The binder covers an exposed strand edge and a neighbouring hydrophobic patch on a DUF4143 domain-containing protein from Actinomycetes. All structures and outcomes here are computed predictions, and none comes from an experiment.

Target: METDHEIDLIVEGEDRKVVALEVKLSESVGDQDVRHLNWLHNHIGDRLADRVLVTTGDFAYRRPDGVAVVPLALLGP

Starting binder: SEEALKEMLRIFDEFEKEIKNASKEEKKKKLKEFFKKIEEVEKKEKERSGSYLIYMNVGGKIFPVLPVSSKEQANPIIVKAIRVAILLKQ

The two are predicted to dock like this:
Amino acid sequence: METDHEIDLIVEGEDRKVVALEVKLSESVGDQDVRHLNWLHNHIGDRLADRVLVTTGDFAYRRPDGVAVVPLALLGP
Amino acid sequence: SEEALKEMLRIFDEFEKEIKNASKEEKKKKLKEFFKKIEEVEKKEKERSGSYLIYMNVGGKIFPVLPVSSKEQANPIIVKAIRVAILLKQ
């Protein structure tokens, strides 16, 4: 499929800072899975307040590169 | 307005139910209807502005969702948008 794995959701706050979220249907996270979020971080810098990858894994954690990994199950109903 | 927020949340909930077990083709058909309903709610609130702007990116196309004035209002929309995004990828 030609469709890019792209950032799925952008939330812009009052000071024009944004949170970018991407969804991956996997329990595991590798460097390729965060490349679009990290690309965005490199290009807009301080405007990107946070980068979030939503997964089907079991645990929330913060990657060394700063991406927050959040299981879908923790987002509530 | 709170009425617009409630309608938006209802639209997301109904869409989630419609596509949960739908075929890929049916998802595409329902997706067009979904964003039309969102646009109608957004247009009713056009004289109002919000501090938080939410955008969904589906198939490379960007769709604005109802502006809201607080994180508390934004959070339920964000959660439902994530669940919709997951179902659209299945």

The binder's first strand pairs with the backbone of target Asp8, Ile10 and Glu12. Its third helix lies across target Leu9, Val11, Val23, Leu25, Val54, Leu72 and Leu75. Each trial changes the reference, meaning the best design so far, and is compared with it. The starting binder is the first reference.

## Trial 1: K89F

Binder Lys89, near the end of the third helix, forms a salt bridge with target Asp8 and rests against Val23 and Leu25. With phenylalanine there, computed binding goes down sharply, and the binder can no longer be placed reliably. A ring can cover hydrophobic residues but cannot pair with a carboxylate, which probably contributes to the loss.

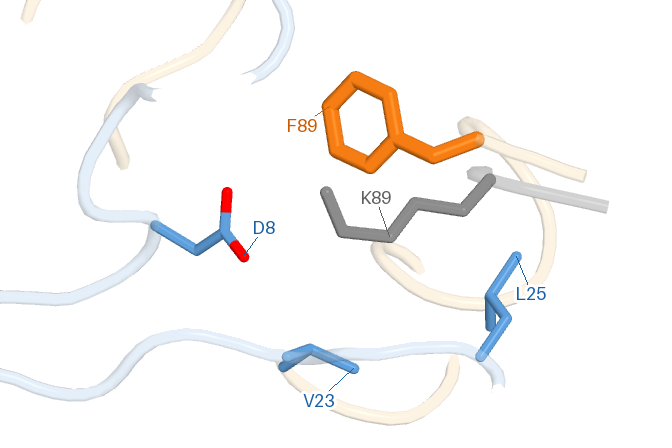
K89F, with the old side chain in gray, the new one in orange, and target Asp8, Val23 and Leu25 in blue. Throughout, dashed lines are the polar contacts of just the one model drawn; the text follows the consensus of the predictions, so the two can differ.

## Trial 2: L53S

In the binder's first strand, Leu53 touches target Glu12 and pairs with its backbone. Serine leaves computed binding about the same. The backbone bond survives without the packing, suggesting that the leucine side chain adds little.

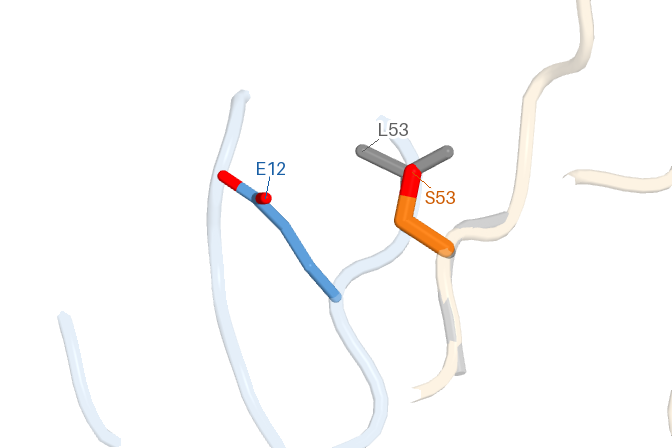
L53S beside target Glu12.

## Trial 3: S51I

Binder Ser51, in the loop before that strand, lies against target Glu14 and hydrogen bonds to it, partly backbone to backbone. The change to isoleucine is computed to be neutral. Ile51 still touches Glu14 but loses the hydrogen bonds, so these appear dispensable.

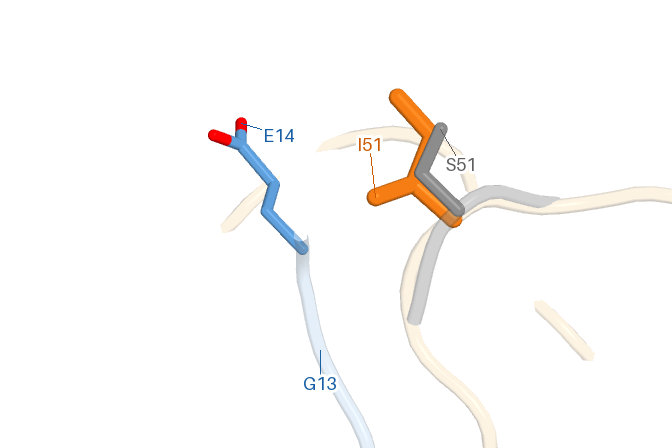
S51I with target Gly13 and Glu14.

## Trial 4: K24R

Lys24, in the binder's second helix, has no lasting contact with the target. Computed binding holds level with arginine. The longer side chain reaches target Met1, but contact with a chain end, often a mobile region, may be worth little.

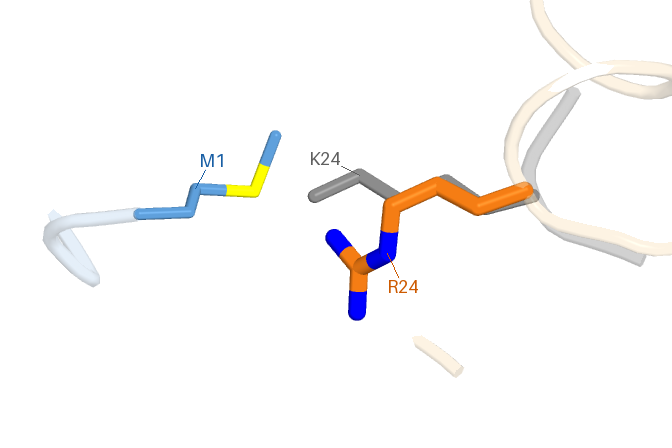
K24R and target Met1.

## Trial 5: S51Y

Tyrosine replaces binder Ser51, the hydrogen bonding partner of target Glu14. This is computed to be unfavorable. Tyr51 keeps only the packing against Glu14. Isoleucine loses the same bonds without penalty, so the likelier cause is a poor fit of the large ring in this loop.

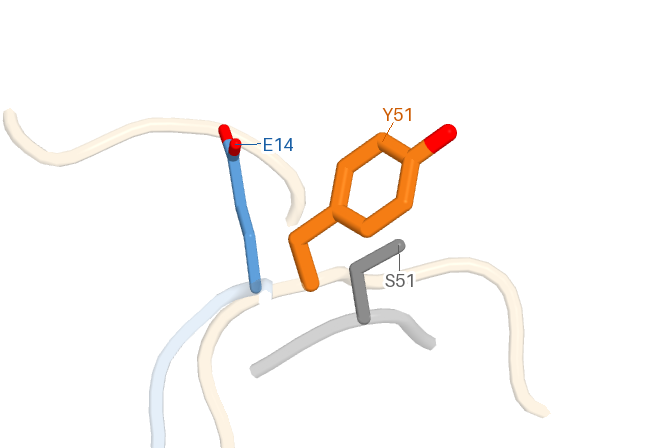
S51Y next to target Glu14.

## Trial 6: L53F+I54K+K89R

On the binder strand, Leu53 pairs with target Glu12 and Ile54 touches target Val11, while on the helix Lys89 bridges to target Asp8. Computed binding goes down steeply, and no dependable bound arrangement emerges. Lys54 may put a charge against hydrophobic surface, and Arg89, though still positive, has a different shape from lysine. The trial cannot separate these effects.

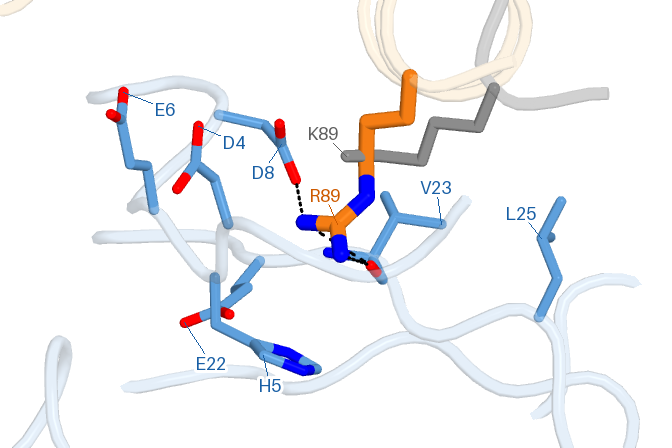
K89R among target residues including Glu6, Asp8, Glu22 and Val23.

## Trial 7: I86A

Ile86, on the binder's third helix, sits against target Val23, Leu25 and Leu72. With alanine, computed binding goes up, and this design becomes the reference. Ala86 only grazes those residues, but binder Lys89 gains a hydrogen bond to the backbone of target Val23, while binder Ile78 loses contact with target Leu9. Removing a branched side chain may let the helix end settle into a better position, even though the surface beneath it is hydrophobic.

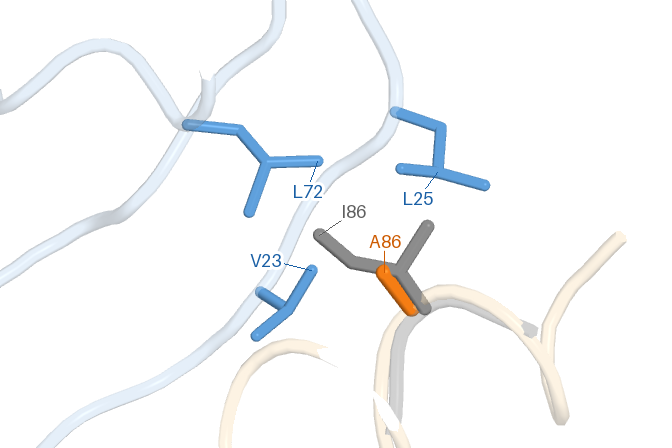
I86A facing target Val23, Leu25 and Leu72.

## Trial 8: N57A+A81E+K89S

Binder Asn57, in the first strand, hydrogen bonds to the backbone of target Ile7 and Asp8. On the binder helix, Ala81 touches target Leu9 and Lys89 links to target Asp8 and Val23. Together the changes are computed to be strongly unfavorable, leaving the binder's position uncertain. Losing the salt bridge, shortening Asn57 and setting a charge beside Leu9 are all plausible costs.

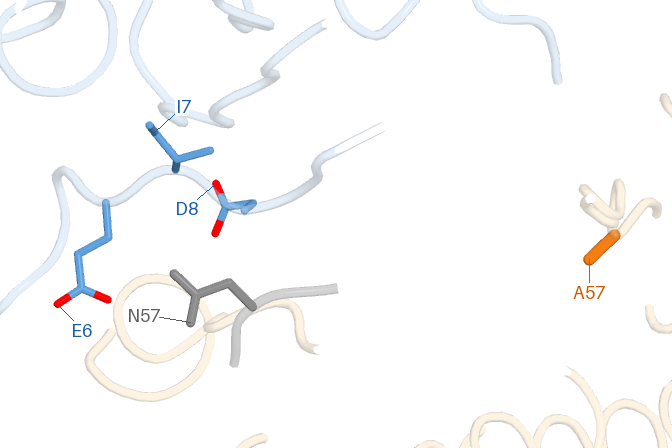
N57A, overlaid on the earlier design's pose, with target Glu6, Ile7 and Asp8.

## Trial 9: I82T

From the binder's third helix, Ile82 meets target Val54 and Leu75. Threonine makes no appreciable difference to computed binding. It keeps those contacts and also touches target Leu21, so its similar branched shape seems to suffice despite the hydroxyl.

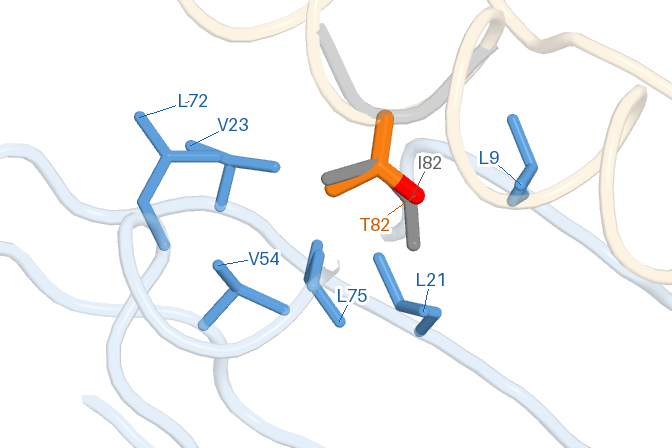
I82T amid target residues including Leu21, Val54 and Leu75.

## Trial 10: N57P+G60V+K89E

Binder Asn57 pairs with target Asp8, loop residue Gly60 brushes target Glu6, and Lys89 supplies the salt bridge. Computed binding goes down by a wide margin, with no trustworthy model of the complex. Proline lacks the backbone amide hydrogen used in strand pairing, and Glu89 would face the like charge of Asp8. Either could be responsible, as could the loss of a flexible glycine.

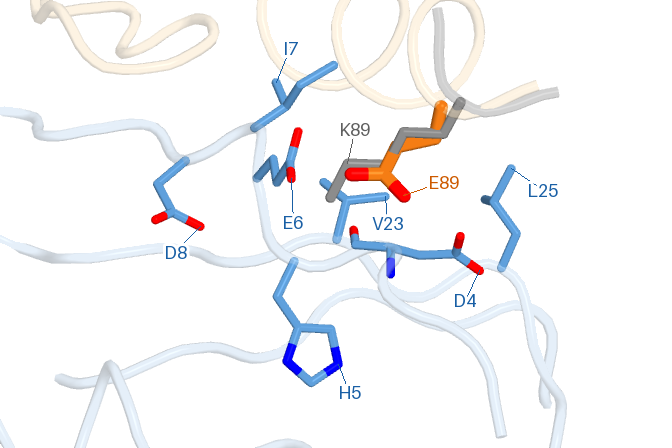
K89E near target residues including Asp4, Glu6, Asp8 and Val23.

## Trial 11: L53Y+A81M+R83M

Binder Leu53 lies along target Glu12, Ala81 faces target Leu9, and Arg83, also on the third helix, hydrogen bonds to the backbone of target Gly76. The combination is computed to be highly unfavorable. Tyr53 retains the strand pairing, Met81 still touches Leu9, and Met83 trades the hydrogen bond for contact with target Leu72 and Gly76. Crowding at position 81 is possible, but the contacts do not explain so large a drop.

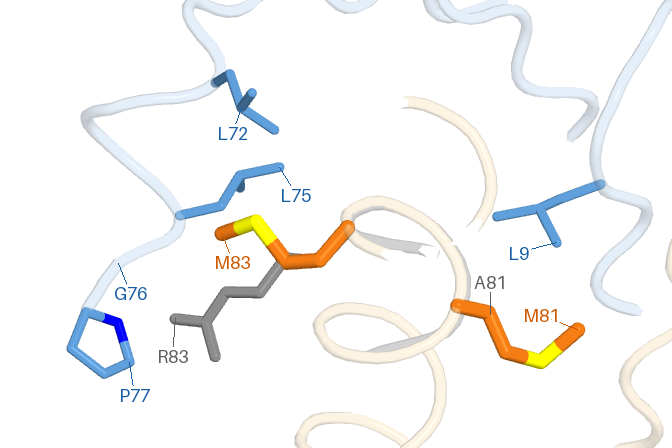
R83M and A81M with target Leu9, Leu72, Leu75, Gly76 and Pro77.

## Trial 12: I82V+R83N+A85I

Along the binder helix, Ile82 touches target Val54 and Leu75, Arg83 bonds to target Gly76, and Ala85 rests on target Asp8. Computed binding is essentially unchanged. Val82 keeps its partners, Asn83 hardly reaches the target, and Ile85 adds contact with target Val23. The Gly76 bond may be expendable, or the added packing may offset its loss.

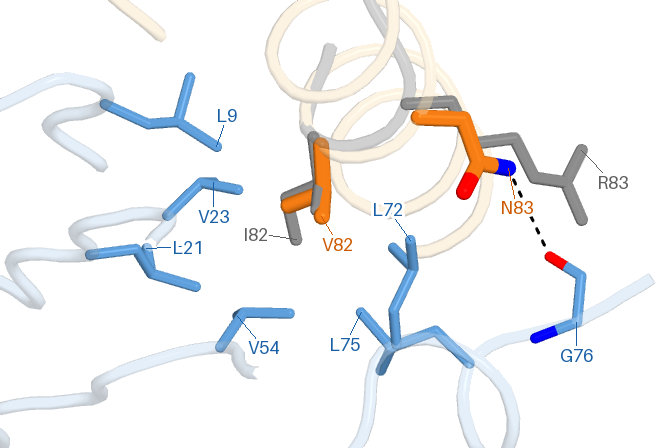
I82V and R83N with target residues including Val54, Leu72, Leu75 and Gly76.

## Trial 13: S51K

In the current reference, binder Ser51 only skims target Glu12, Gly13 and Glu14. Lysine is computed to be neutral. It lies against Glu14 without forming a salt bridge, which may be why the complementary charge earns nothing.

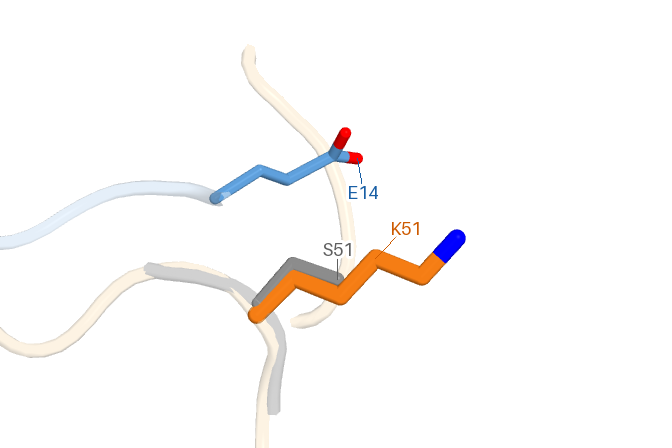
S51K alongside target Glu14.

## Trial 14: I54L+I78L+A85R

Binder Ile54 lightly contacts target Leu9, Ile10 and Val11, while helix residues Ile78 and Ala85 touch target Val11 and Asp8 respectively. Computed binding goes down. The leucines keep the old contacts, and Arg85 gains a salt bridge to Asp8 and reaches target Val23. Among other shifts, binder Leu53 and Ala81 lose their packing against target Glu12 and Leu9. The rearrangement may cost more than the new charge pair returns.

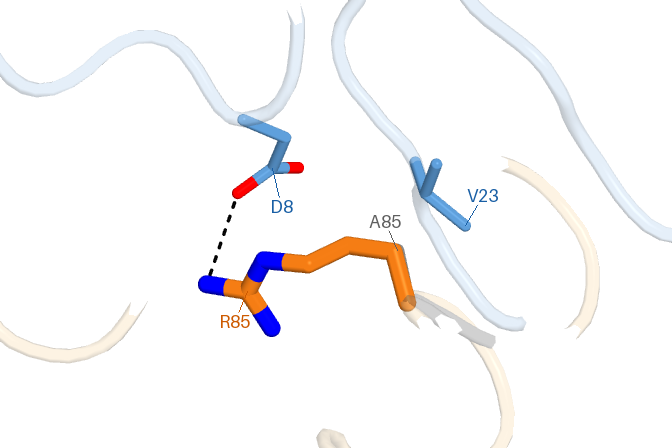
A85R with target Asp8 and Val23.

## Trial 15: R83Y

Binder Arg83 hydrogen bonds to the backbone of Gly76, near the target's C-terminus. Tyrosine here is computed to be unfavorable. It touches target Leu72 and Gly76 and bonds to the backbone of each, so the contacts do not account for the result. A rigid ring may be harder to accommodate than a flexible or shorter side chain.

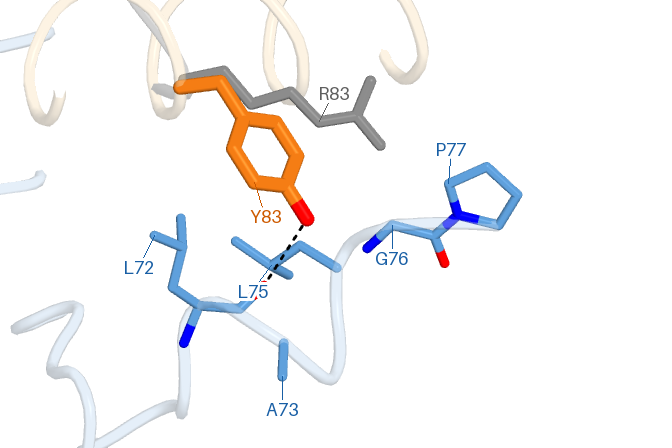
R83Y beside target Leu72, Ala73, Leu75, Gly76 and Pro77.

## Trial 16: L31V+Y52W+L53Y

Leu31, in the binder's second helix, makes no persistent target contact. Binder Tyr52, in the loop, touches target Gly13, and Leu53 pairs with target Glu12. The set is computed to be favorable and becomes the reference. Trp52 spans target Val11 as well as Gly13, Tyr53 keeps just the backbone bond, and Val31 stays off the interface. The broader indole covering Val11 is a plausible source of the gain, although no change is tested alone.

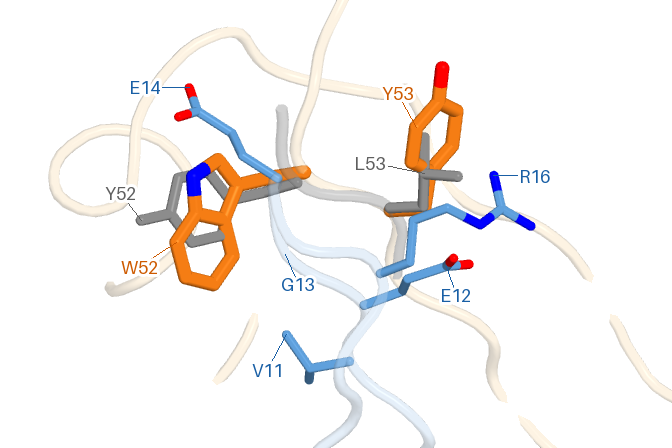
Y52W and L53Y with target Val11, Glu12, Gly13, Glu14 and Arg16.

## Trial 17: Y55H+V79T+K89Y

In the binder strand, Tyr55 lies against target Ile10 and pairs with its backbone. On the helix, Val79 touches target Leu75, and Lys89 bonds to target Asp8 and Val23. Computed binding goes down heavily, and the bound position is unresolved. Tyr89 cannot supply the salt bridge, and the more polar His55 and Thr79 may also weaken hydrophobic contacts.

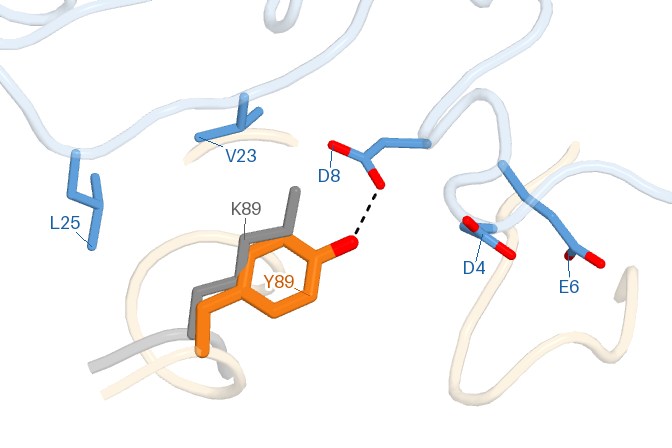
K89Y with target Asp4, Glu6, Asp8, Val23 and Leu25.

## The resulting design

The best design carries L31V+Y52W+L53Y+I86A, and its computed binding is far above that of the start.

Final binder: SEEALKEMLRIFDEFEKEIKNASKEEKKKKVKEFFKKIEEVEKKEKERSGSWYIYMNVGGKIFPVLPVSSKEQANPIIVKAIRVAALLKQ

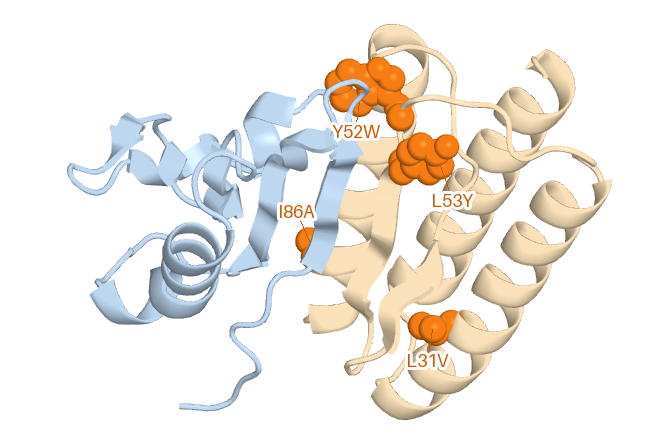
The whole final complex, with the target in pale blue, the binder in pale orange, and side chains that differ from the start as orange spheres.

The predictions favor a binder strand whose residues 53, 55 and 57 pair with the backbone of target Glu12, Ile10 and Asp8. Position 53 accepts quite different side chains while that pairing holds. In the preceding loop, tryptophan at 52 covers target Val11 and Gly13 as part of a favorable set, and position 51 tolerates serine, isoleucine or lysine.

On the binder helix, they favor hydrophobic side chains of modest size at 78, 79 and 82, with threonine also accepted at 82. Alanine is preferred to isoleucine at 86 and is retained at 81 and 85. Lys89, linking target Asp8 and the Val23 backbone, looks like the anchor: every design that replaces it loses a reliable predicted complex, though only K89F tests it alone.

The predictions argue against replacing that lysine and against tyrosine at 51 or 83. On the weaker evidence of combined changes, they also discourage proline in the paired strand, charge at 54 or 81, methionine at 81 and arginine at 85.